Q: The target is a bacterial HTH MarR-type domain-containing protein, with this sequence: MAKKYTQIDSDTGEEVGSFVAIIRPKQKSAFERHFTMNQAALLLIANELNHDQMRVLMALLADLDYENYIQVSQMDIAKILKMQKSNVSRAVKNLLEFGVILEGPKIGRSKTYRLNPQFGWKGTVSNHKKALKHGLSVIDGGRVS

The starting design, a 71-residue minibinder, reads: SKSKLNKLFKRLAKYAKGYDVYIYVIKDKNGKIKELKLEVDGSSNDNKPPMSKEELDEMAKEMKKEVFGEQ

Modelled complex:
């Protein structure tokens, strides 16, 4: 079940926006405001991605949701980054080929993506461990086999 | 050729050895990126000093600028 939440700037106390979150059983806190990246992911980004690929990746990660879902459209990315849509499309294809992002489920006719859990994670530690061992489909299905 | 972003991620990776990097995305009410924040686990292992908060804040500001532009 997805809910909309309001973000507050921790440094200033100002309302800074909202995000959509998937409700999870309580583990440590009510929701998470960050994602993590490990050193291997940072090194791959630093060494293997070109400028456009890194900008597009960061735009995708700026819309990273719980369980690593990414629902932002390529057209919106192009607008946000002031990039030609064809260059965004090519960068997304490259990120898929690198395995940094994965294809997600379709919502209607819209493609979605997911961050590869080996590169980073937004969600519970328990679900991260499951995703690393059994893949993202286990989390999406709701029931562990 | 290496861009400023490549260099920023390489610096971050160097200081994040053995740690995870925590990345925070803060958006305004219109969904525009207002701020990025970076944190690295504060544990000091292998006699390497952790990155200072000031260094991480500067890297986050430059990362936001290089990705999304100034504003």
């Amino acid at each position: 079940m997805a809910k909309k939440y309001t973000q507050i700037d921790s440094d200033t106390g100002e309302e800074v926006g909202s995000f959509v979150a998937i409700i999870r059983p309580k583990q440590k806190s009510a929701f998470e405001r960050h994602f993590t990246m490990n050193q291997a992911a940072l090194l791959l980004i630093a060494n293997e991605l070109n400028h456009d690929q890194m900008r597009v990746l960061m735009a995708l990660l700026a819309d990273l949701d719980y369980e690593n879902y990414i629902q932002v459209s390529q057209m919106d990315i192009a607008k946000i980054l002031k990039m030609q849509k064809s260059n965004v499309s090519r960068a997304v294809k490259n990120l898929l080929e690198f395995g940094v992002i994965l294809e997600g489920p379709k919502i209607g006719r819209s493609k979605t993506y997911r961050l590869n859990p080996q590169f980073g994670w937004k969600g519970t530690v328990s679900n991260h461990k499951k995703a690393l061992k059994h893949g993202l489909s286990v989390i999406d299905g709701g029931r562990v086999s | 050729s290496k861009s400023k972003l490549n260099k920023l991620f390489k610096r971050l990776a160097k200081y994040a050895k053995g740690y995870d990097v925590y990345i925070y995305v803060i958006k305004d009410k219109n969904g525009k990126i207002k701020e990025l924040k970076l944190e690295v686990d504060g544990s000091s292992n292998d006699n390497k000093p952790p990155m200072s908060k000031e260094e991480l804040d500067e890297m986050a500001k430059e990362m936001k600028k290089e990705v999304f532009g100034e504003q």

Where do they meet?

A: The binder's first strand pairs with the target strand running from Phe35 to Met37. Its two helices lie against a helical surface that includes target Leu42, Ala46, Met54 and Met58. All structures and binding changes here are computed predictions, not experimental observations. Each candidate mutates the working design, the best binder so far, and is compared with it.

Q: What does Val25Ile do, in the binder's first strand?

A: Predicted binding is greatly improved, and this becomes the working design. Valine touches target Ala62, while isoleucine also reaches target Phe35 and Leu61. Binder Phe68 gains contact with target Met58 too. The extra carbon probably fills hydrophobic space while keeping the branched shape that suits a strand.

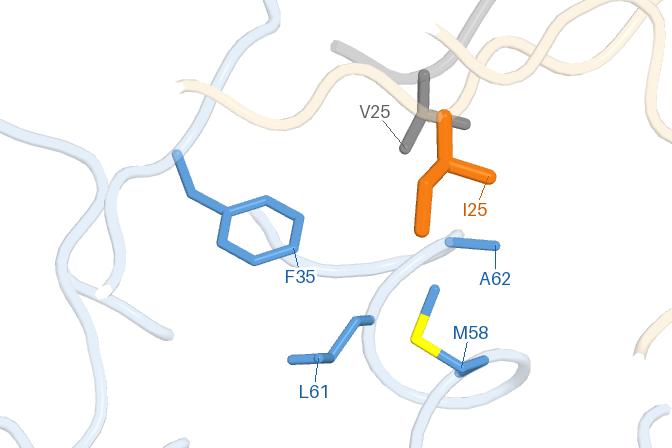
Val25Ile beside target Phe35, Met58, Leu61 and Ala62, with the old side chain gray, the new one orange and target residues blue. These views use one predicted model apiece and draw its polar contacts as dashes; the text follows the consensus of the predictions, so the two can differ.

Q: How about Leu12Phe + Val21Tyr + Ile26Glu + Ile33Met?

A: The candidate underperforms badly in silico and is dropped. In the first helix, Phe12 keeps leucine's contact with target Leu42. In the strand, Tyr21 hydrogen-bonds to the backbone of target Met37, Asn38 and Gln39, but valine's backbone pairing with Met37 is lost. Binder position 26 leaves target Arg33, and the whole binder shifts. Disturbed strand pairing may outweigh the new bonds.

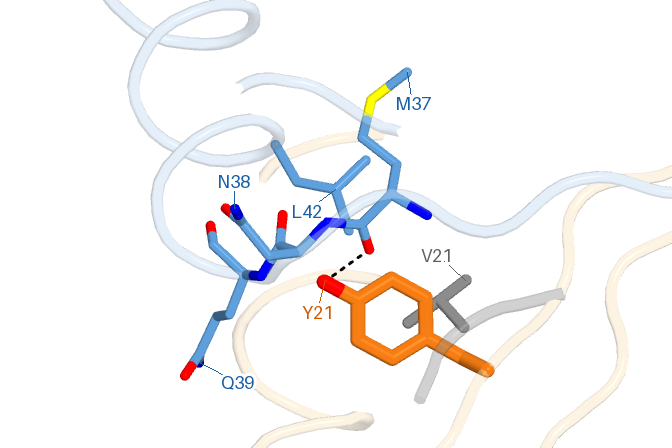
Val21Tyr with target Met37, Asn38, Gln39 and Leu42.

Q: And Leu5Thr + Ile23Arg + Lys27Ile + Glu66Asn?

A: These are expected to hurt severely, leaving no reliable placement for the binder. In the working design, Leu5 touches target Met54, Ile23 rests against target Phe35 and Met37, and Lys27 forms a salt bridge with target Asp63; Glu66 is peripheral. Putting a charge among hydrophobic groups and removing the salt bridge could both be costly.

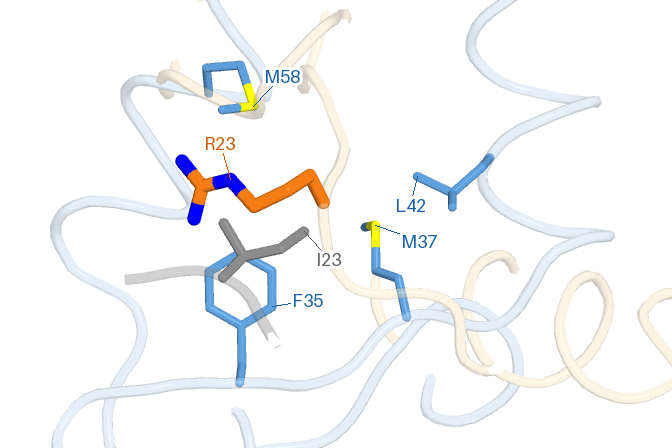
Ile23Arg overlaid on the working design's pose, with target Phe35, Met37, Leu42 and Met58.

Q: What about Ala13Thr + Lys17Thr, in the first helix and the following loop?

A: The modelled interface deteriorates sharply. Thr13 still touches target Leu42 and Leu43 but loses alanine's backbone hydrogen bond to target Gln39, which Thr17 only grazes where lysine lay against it. Farther away, binder Ile25 loses target Phe35. A branched side chain at 13 may keep the helix from seating closely, though the mutations are not separated.

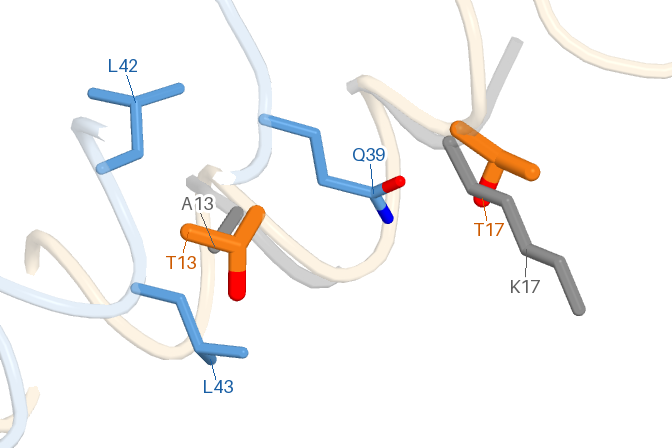
Ala13Thr and Lys17Thr with target Gln39, Leu42 and Leu43.

Q: How does Phe9His + Leu36Thr fare?

A: Predicted binding is much reduced, and the docking becomes uncertain. Phe9, in the first helix, nestles among target Leu42, Ile45, Ala46, Met54 and Met58, whereas binder Leu36, in the second strand, just brushes Met58. The likelier problem is histidine, whose polar ring would suit that greasy pocket poorly.

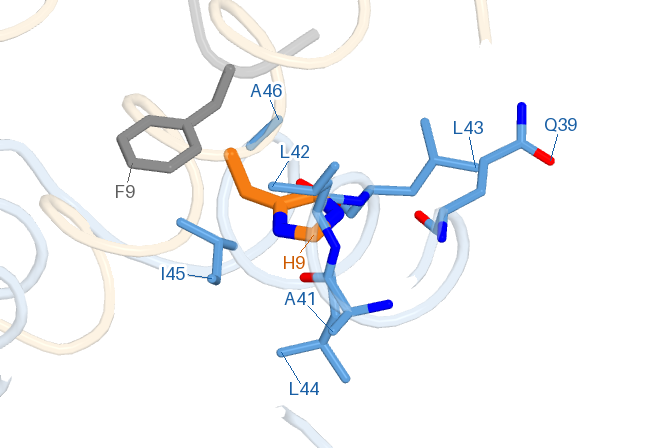
Phe9His overlaid on the working design's pose, with target residues including Leu42, Ile45 and Ala46.

Q: What does Lys10Leu do, in the first helix?

A: Predicted binding is essentially unchanged, so the working design keeps lysine. Leucine settles against target Ala46, where lysine only skims Ala46 and Asn47. That small hydrophobic contact seems to add little by itself.

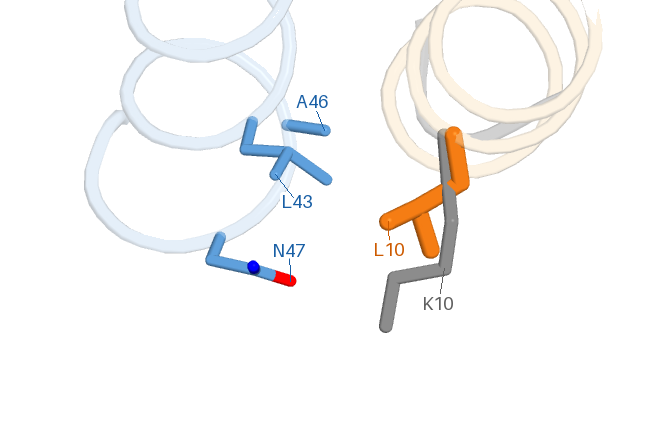
Lys10Leu with target Leu43, Ala46 and Asn47.

Q: And Ile23Ala, in the first strand?

A: It is predicted to diminish binding drastically, and no dependable pose remains. Isoleucine pairs its backbone with target Phe35 while its side chain covers Phe35 and Met37. Alanine could make the same backbone bonds, so this single mutation suggests that the pairing needs hydrophobic bulk to support it.

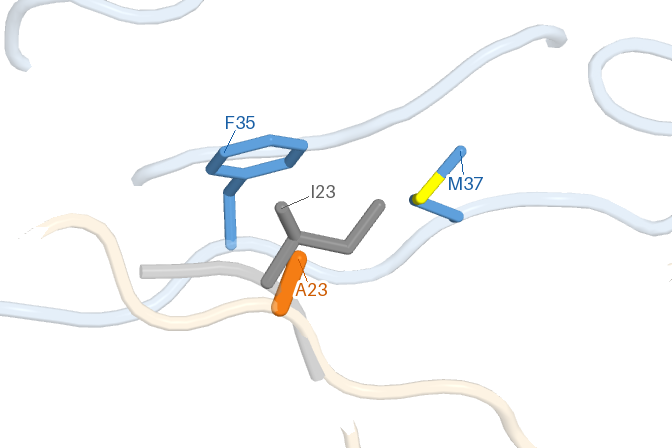
Ile23Ala with target Phe35 and Met37.

Q: What happens with Ile26Leu + Glu66Leu?

A: The candidate performs about the same in silico and is not kept. Leu26 gives up isoleucine's strand contact with target Arg33. In the second helix, Leu66 stays at the fringe of target His51 and Arg55, as glutamate does. Neither that contact nor that charge appears essential.

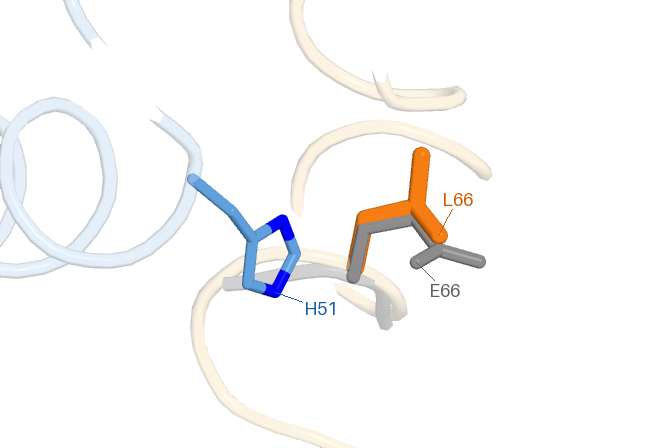
Glu66Leu with target His51.

Q: What about Lys10Leu + Tyr22Arg?

A: Predicted binding is improved, and both mutations enter the working design. Leu10 again meets target Ala46. In the strand, Arg22 keeps tyrosine's contact with target His34 but not with target Thr36, and binder Met63 now reaches target Met58. Since Lys10Leu alone is neutral, the gain seems to come from arginine or the combination, though the contacts offer no clear reason.

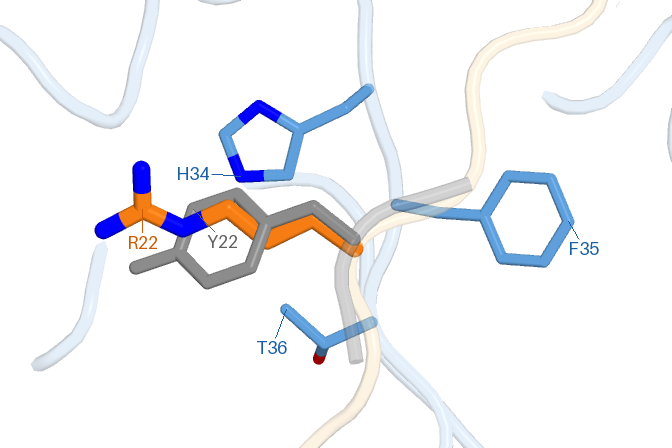
Tyr22Arg with target His34, Phe35 and Thr36.

Q: How does Asn6Arg + Leu12Met + Ile23Leu + Leu36Thr compare?

A: It underperforms by a wide margin in silico. In the first helix, Asn6 hydrogen-bonds to the backbone of target Ala46 and Leu49 and touches target Met54. Arginine keeps Ala46 and bonds to target Asn47, but loses Leu49 and Met54. Met12 and Leu23 preserve their predecessors' contacts, while Thr36 makes no lasting contact. Binder Ile25 also loses target Phe35. The short asparagine may fit this helix end better, but the cause is not isolated.

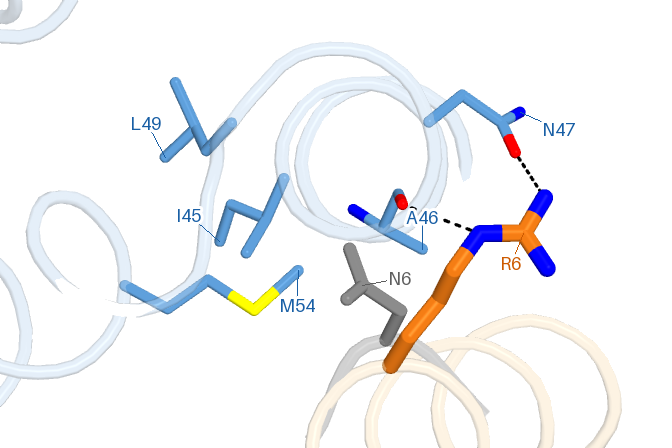
Asn6Arg with target Ile45, Ala46, Asn47, Leu49 and Met54.

Q: And Phe9Tyr + Ala13Gly, both in the first helix?

A: The modelled interface deteriorates greatly, with no trustworthy arrangement of the chains. Tyrosine would bring a hydroxyl into the hydrophobic pocket around target Ile45 and Met58. Glycine would remove the methyl lying against target Leu42 and Leu43, and tends to loosen helices. Either could be responsible.

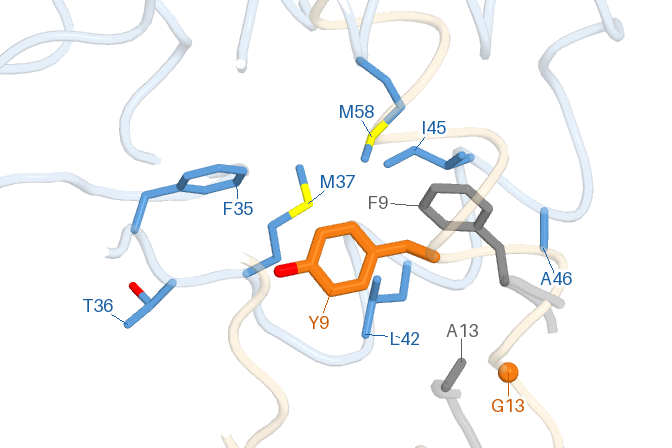
Phe9Tyr and Ala13Gly overlaid on the working design's pose, with target residues including Leu42, Ile45, Ala46 and Met58.

Q: What does Tyr24Phe do, in the first strand?

A: It leaves predicted binding about level, and tyrosine stays. The ring still lies against target His34, although its contact with target Arg33 goes, as does binder Met63's with target Met58. The hydroxyl appears dispensable.

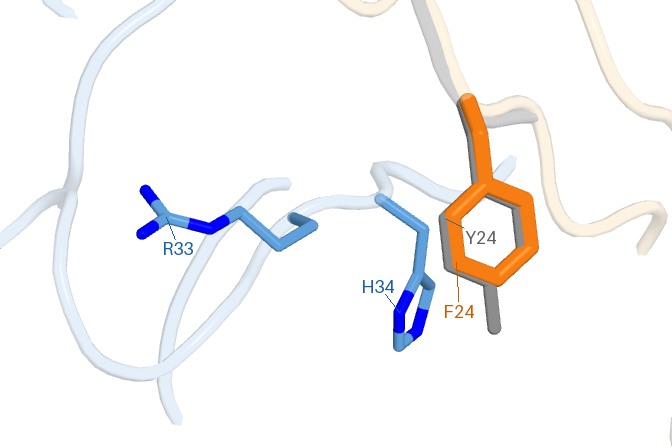
Tyr24Phe with target Arg33 and His34.

Q: How about Ile23Thr + Phe68Ile?

A: This pair is expected to hurt binding. Thr23 holds the backbone pairing and side-chain contact with target Phe35 but loses target Met37, consistent with a need for a larger hydrophobic group. In the second helix, Phe68 lies against target Met58, Ala59, Ile80 and Leu81, whereas isoleucine merely grazes target Arg55. How much each loss matters is unclear.

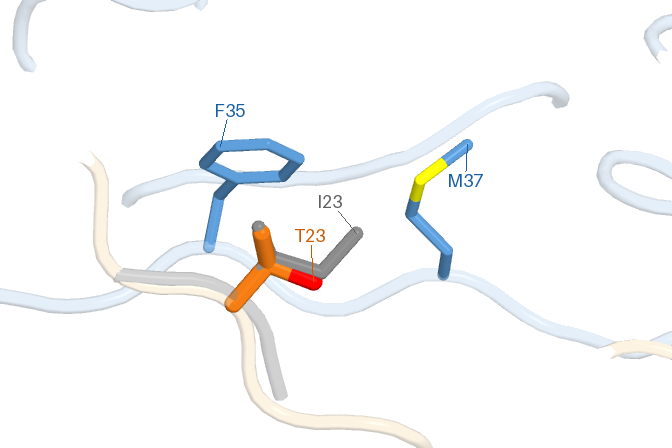
Ile23Thr with target Phe35 and Met37.

Q: And Ala16Gly + Glu66Pro?

A: Predicted binding is strongly reduced, and the binder's position is unresolved. Both original residues sit at the margins, Ala16 near target Gln39 and Leu42, and Glu66 near target His51 and Arg55. Since leucine is tolerated at 66, backbone damage is a plausible explanation: proline disrupts helical hydrogen bonding, and glycine adds flexibility.

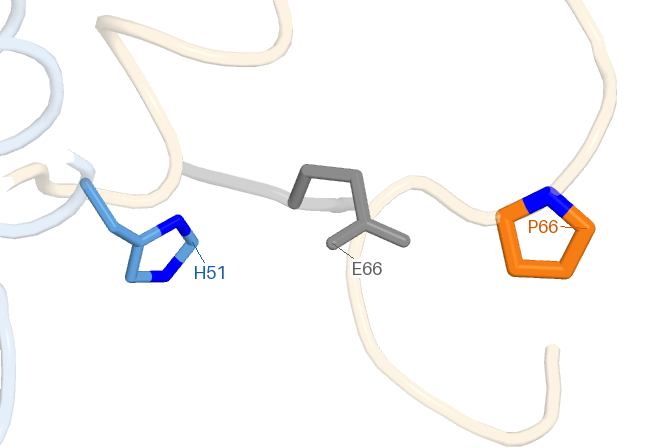
Glu66Pro overlaid on the working design's pose, with target His51.

Q: What comes of Arg22Lys?

A: There is no appreciable change in predicted binding, so arginine remains. Lysine touches target His34 just as arginine does, and binder Lys2 picks up a hydrogen bond to the backbone of target Asn47. Either long, positive side chain seems to serve at this strand position.

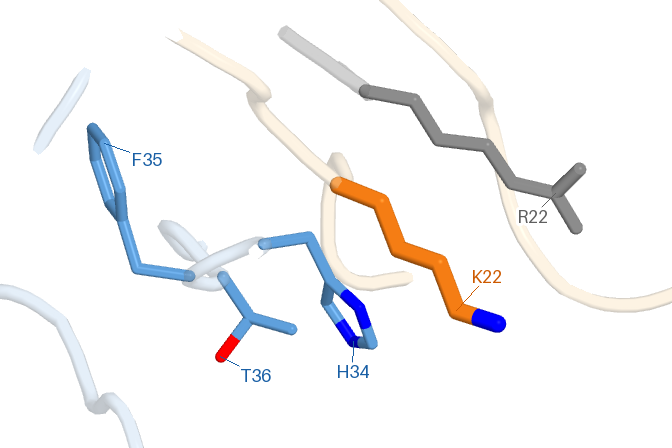
Arg22Lys with target His34, Phe35 and Thr36.

Q: What about Ala13Ser + Ala16Phe, along the first helix?

A: The candidate falls far behind in silico and has no convincing docked position. Serine would put a polar group where alanine meets target Leu42 and Leu43. Phenylalanine would set a broad, rigid ring near target Gln39 and Leu42, which Ala16 scarcely reaches. Polarity, crowding or both may be at fault.

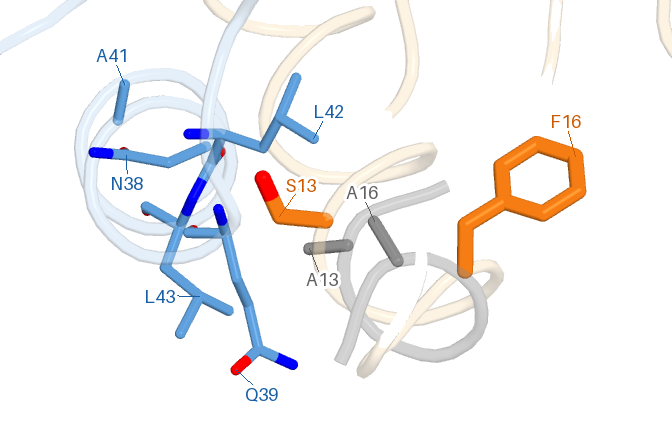
Ala13Ser and Ala16Phe overlaid on the working design's pose, with target Asn38, Gln39, Ala41, Leu42 and Leu43.

Q: And Tyr24Lys + Gln71His?

A: Together they are predicted to diminish binding. The binder's last residue makes no stable target contact in either form. Lys24 keeps target His34 and loses target Arg33, but so does the neutral Tyr24Phe, so contacts alone do not explain the drop. An aromatic ring may suit this spot better than a flexible positive chain.

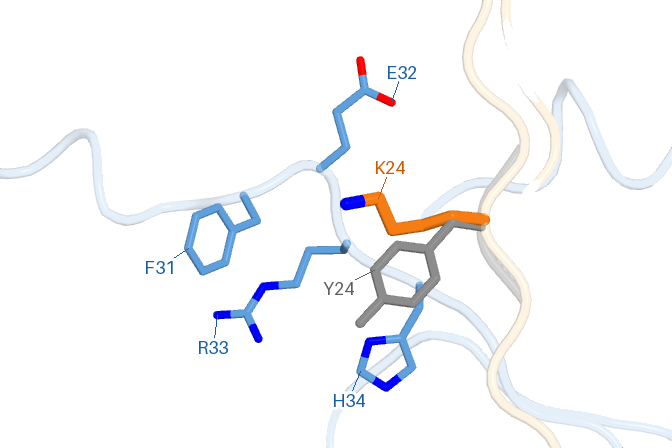
Tyr24Lys with target Phe31, Glu32, Arg33 and His34.

Q: How does Val21Phe + Ile25Phe + Met63His + Phe68Trp turn out?

A: Predicted binding drops steeply, and no pose is credible. In the working design, Val21 touches target Leu42, Ile25 fits against target Phe35, Leu61 and Ala62, and both Met63 and Phe68 in the second helix meet target Met58. Introducing so much ring bulk probably overcrowds the interface, though no single mutation can be blamed.

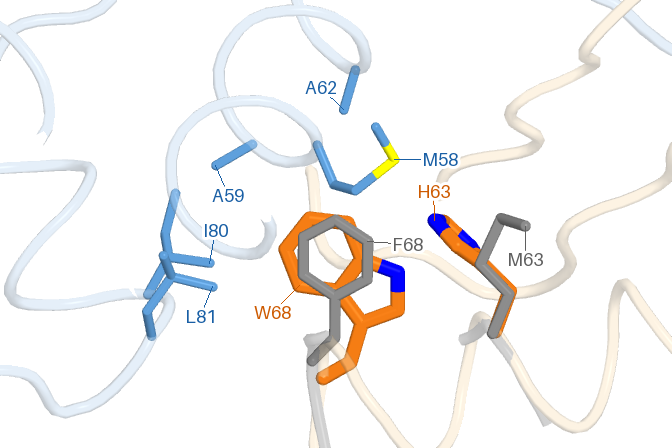
Phe68Trp and Met63His with target Met58, Ala59, Ala62, Ile80 and Leu81.

Q: What about Ala16Ile + Asp20Pro + Asp46Leu + Phe68Asn?

A: The candidate outperforms the working design in silico and replaces it. Ile16 rests firmly against target Gln39 and Leu42, which alanine only brushes. In the loop before the first strand, Pro20 keeps target Thr36 but gives up aspartate's contacts with target Met37 and Asn38. Binder position 46, also in a loop, has no lasting target contact before or after. Asn68 abandons phenylalanine's hydrophobic patch, so that patch is evidently not required in this combination.

Elsewhere, binder Val21 trades side-chain contact with target Leu42 for Met37, and binder Tyr24 and Ile26 reach target Phe31. Closer helix packing and a stiffer loop may help, but the credit cannot be divided.

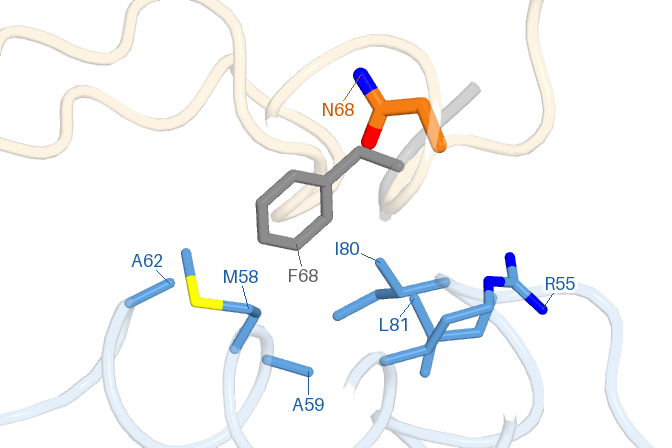
Phe68Asn with target Arg55, Met58, Ala59, Ala62, Ile80 and Leu81.

Q: Which design is best overall?

A: That last one, carrying Lys10Leu + Ala16Ile + Asp20Pro + Tyr22Arg + Val25Ile + Asp46Leu + Phe68Asn. Its predicted binding is greatly improved over the start, and its interface is modelled with confidence.

Its sequence is: SKSKLNKLFLRLAKYIKGYPVRIYIIKDKNGKIKELKLEVDGSSNLNKPPMSKEELDEMAKEMKKEVNGEQ

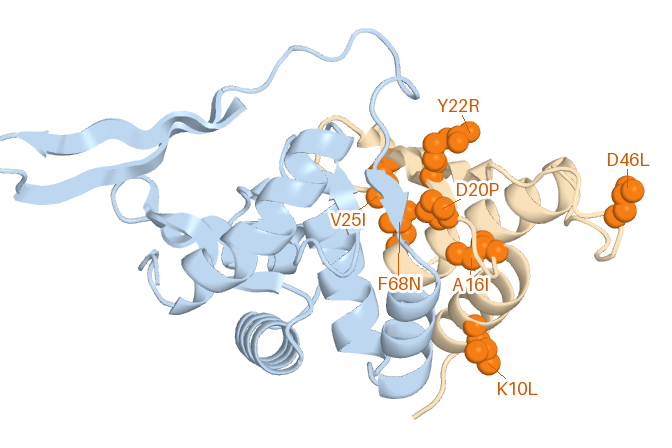
The final complex, with the target pale blue, the binder pale orange and side chains that differ from the start as orange spheres.

Q: So what does this target want from a binder?

A: The predictions favor a strand paired with target Phe35 and Met37 and backed by aliphatic side chains. The firmest evidence is for binder Ile23 over those residues and Ile25 reaching target Phe35, Leu61 and Ala62. Along the same strand, they favor Val21, arginine or lysine at 22 and an aromatic ring at 24, with Lys27 retained opposite target Asp63.

In the first helix, the favored pattern is Asn6 bonding to the target backbone, Phe9 in the hydrophobic pocket, a small Ala13 against target Leu42 and Leu43, and Ile16 beside target Gln39. These preferences are less certain because they come from combined mutations. Binder positions 10, 26 and 66 tolerate leucine, and 68 need not be aromatic.

The predictions argue against shrinking Ile23 and, more tentatively, against polar groups at binder positions 9, 13 or 23, large rings at 16, 21 or 25, and glycine or proline substitutions within the helices.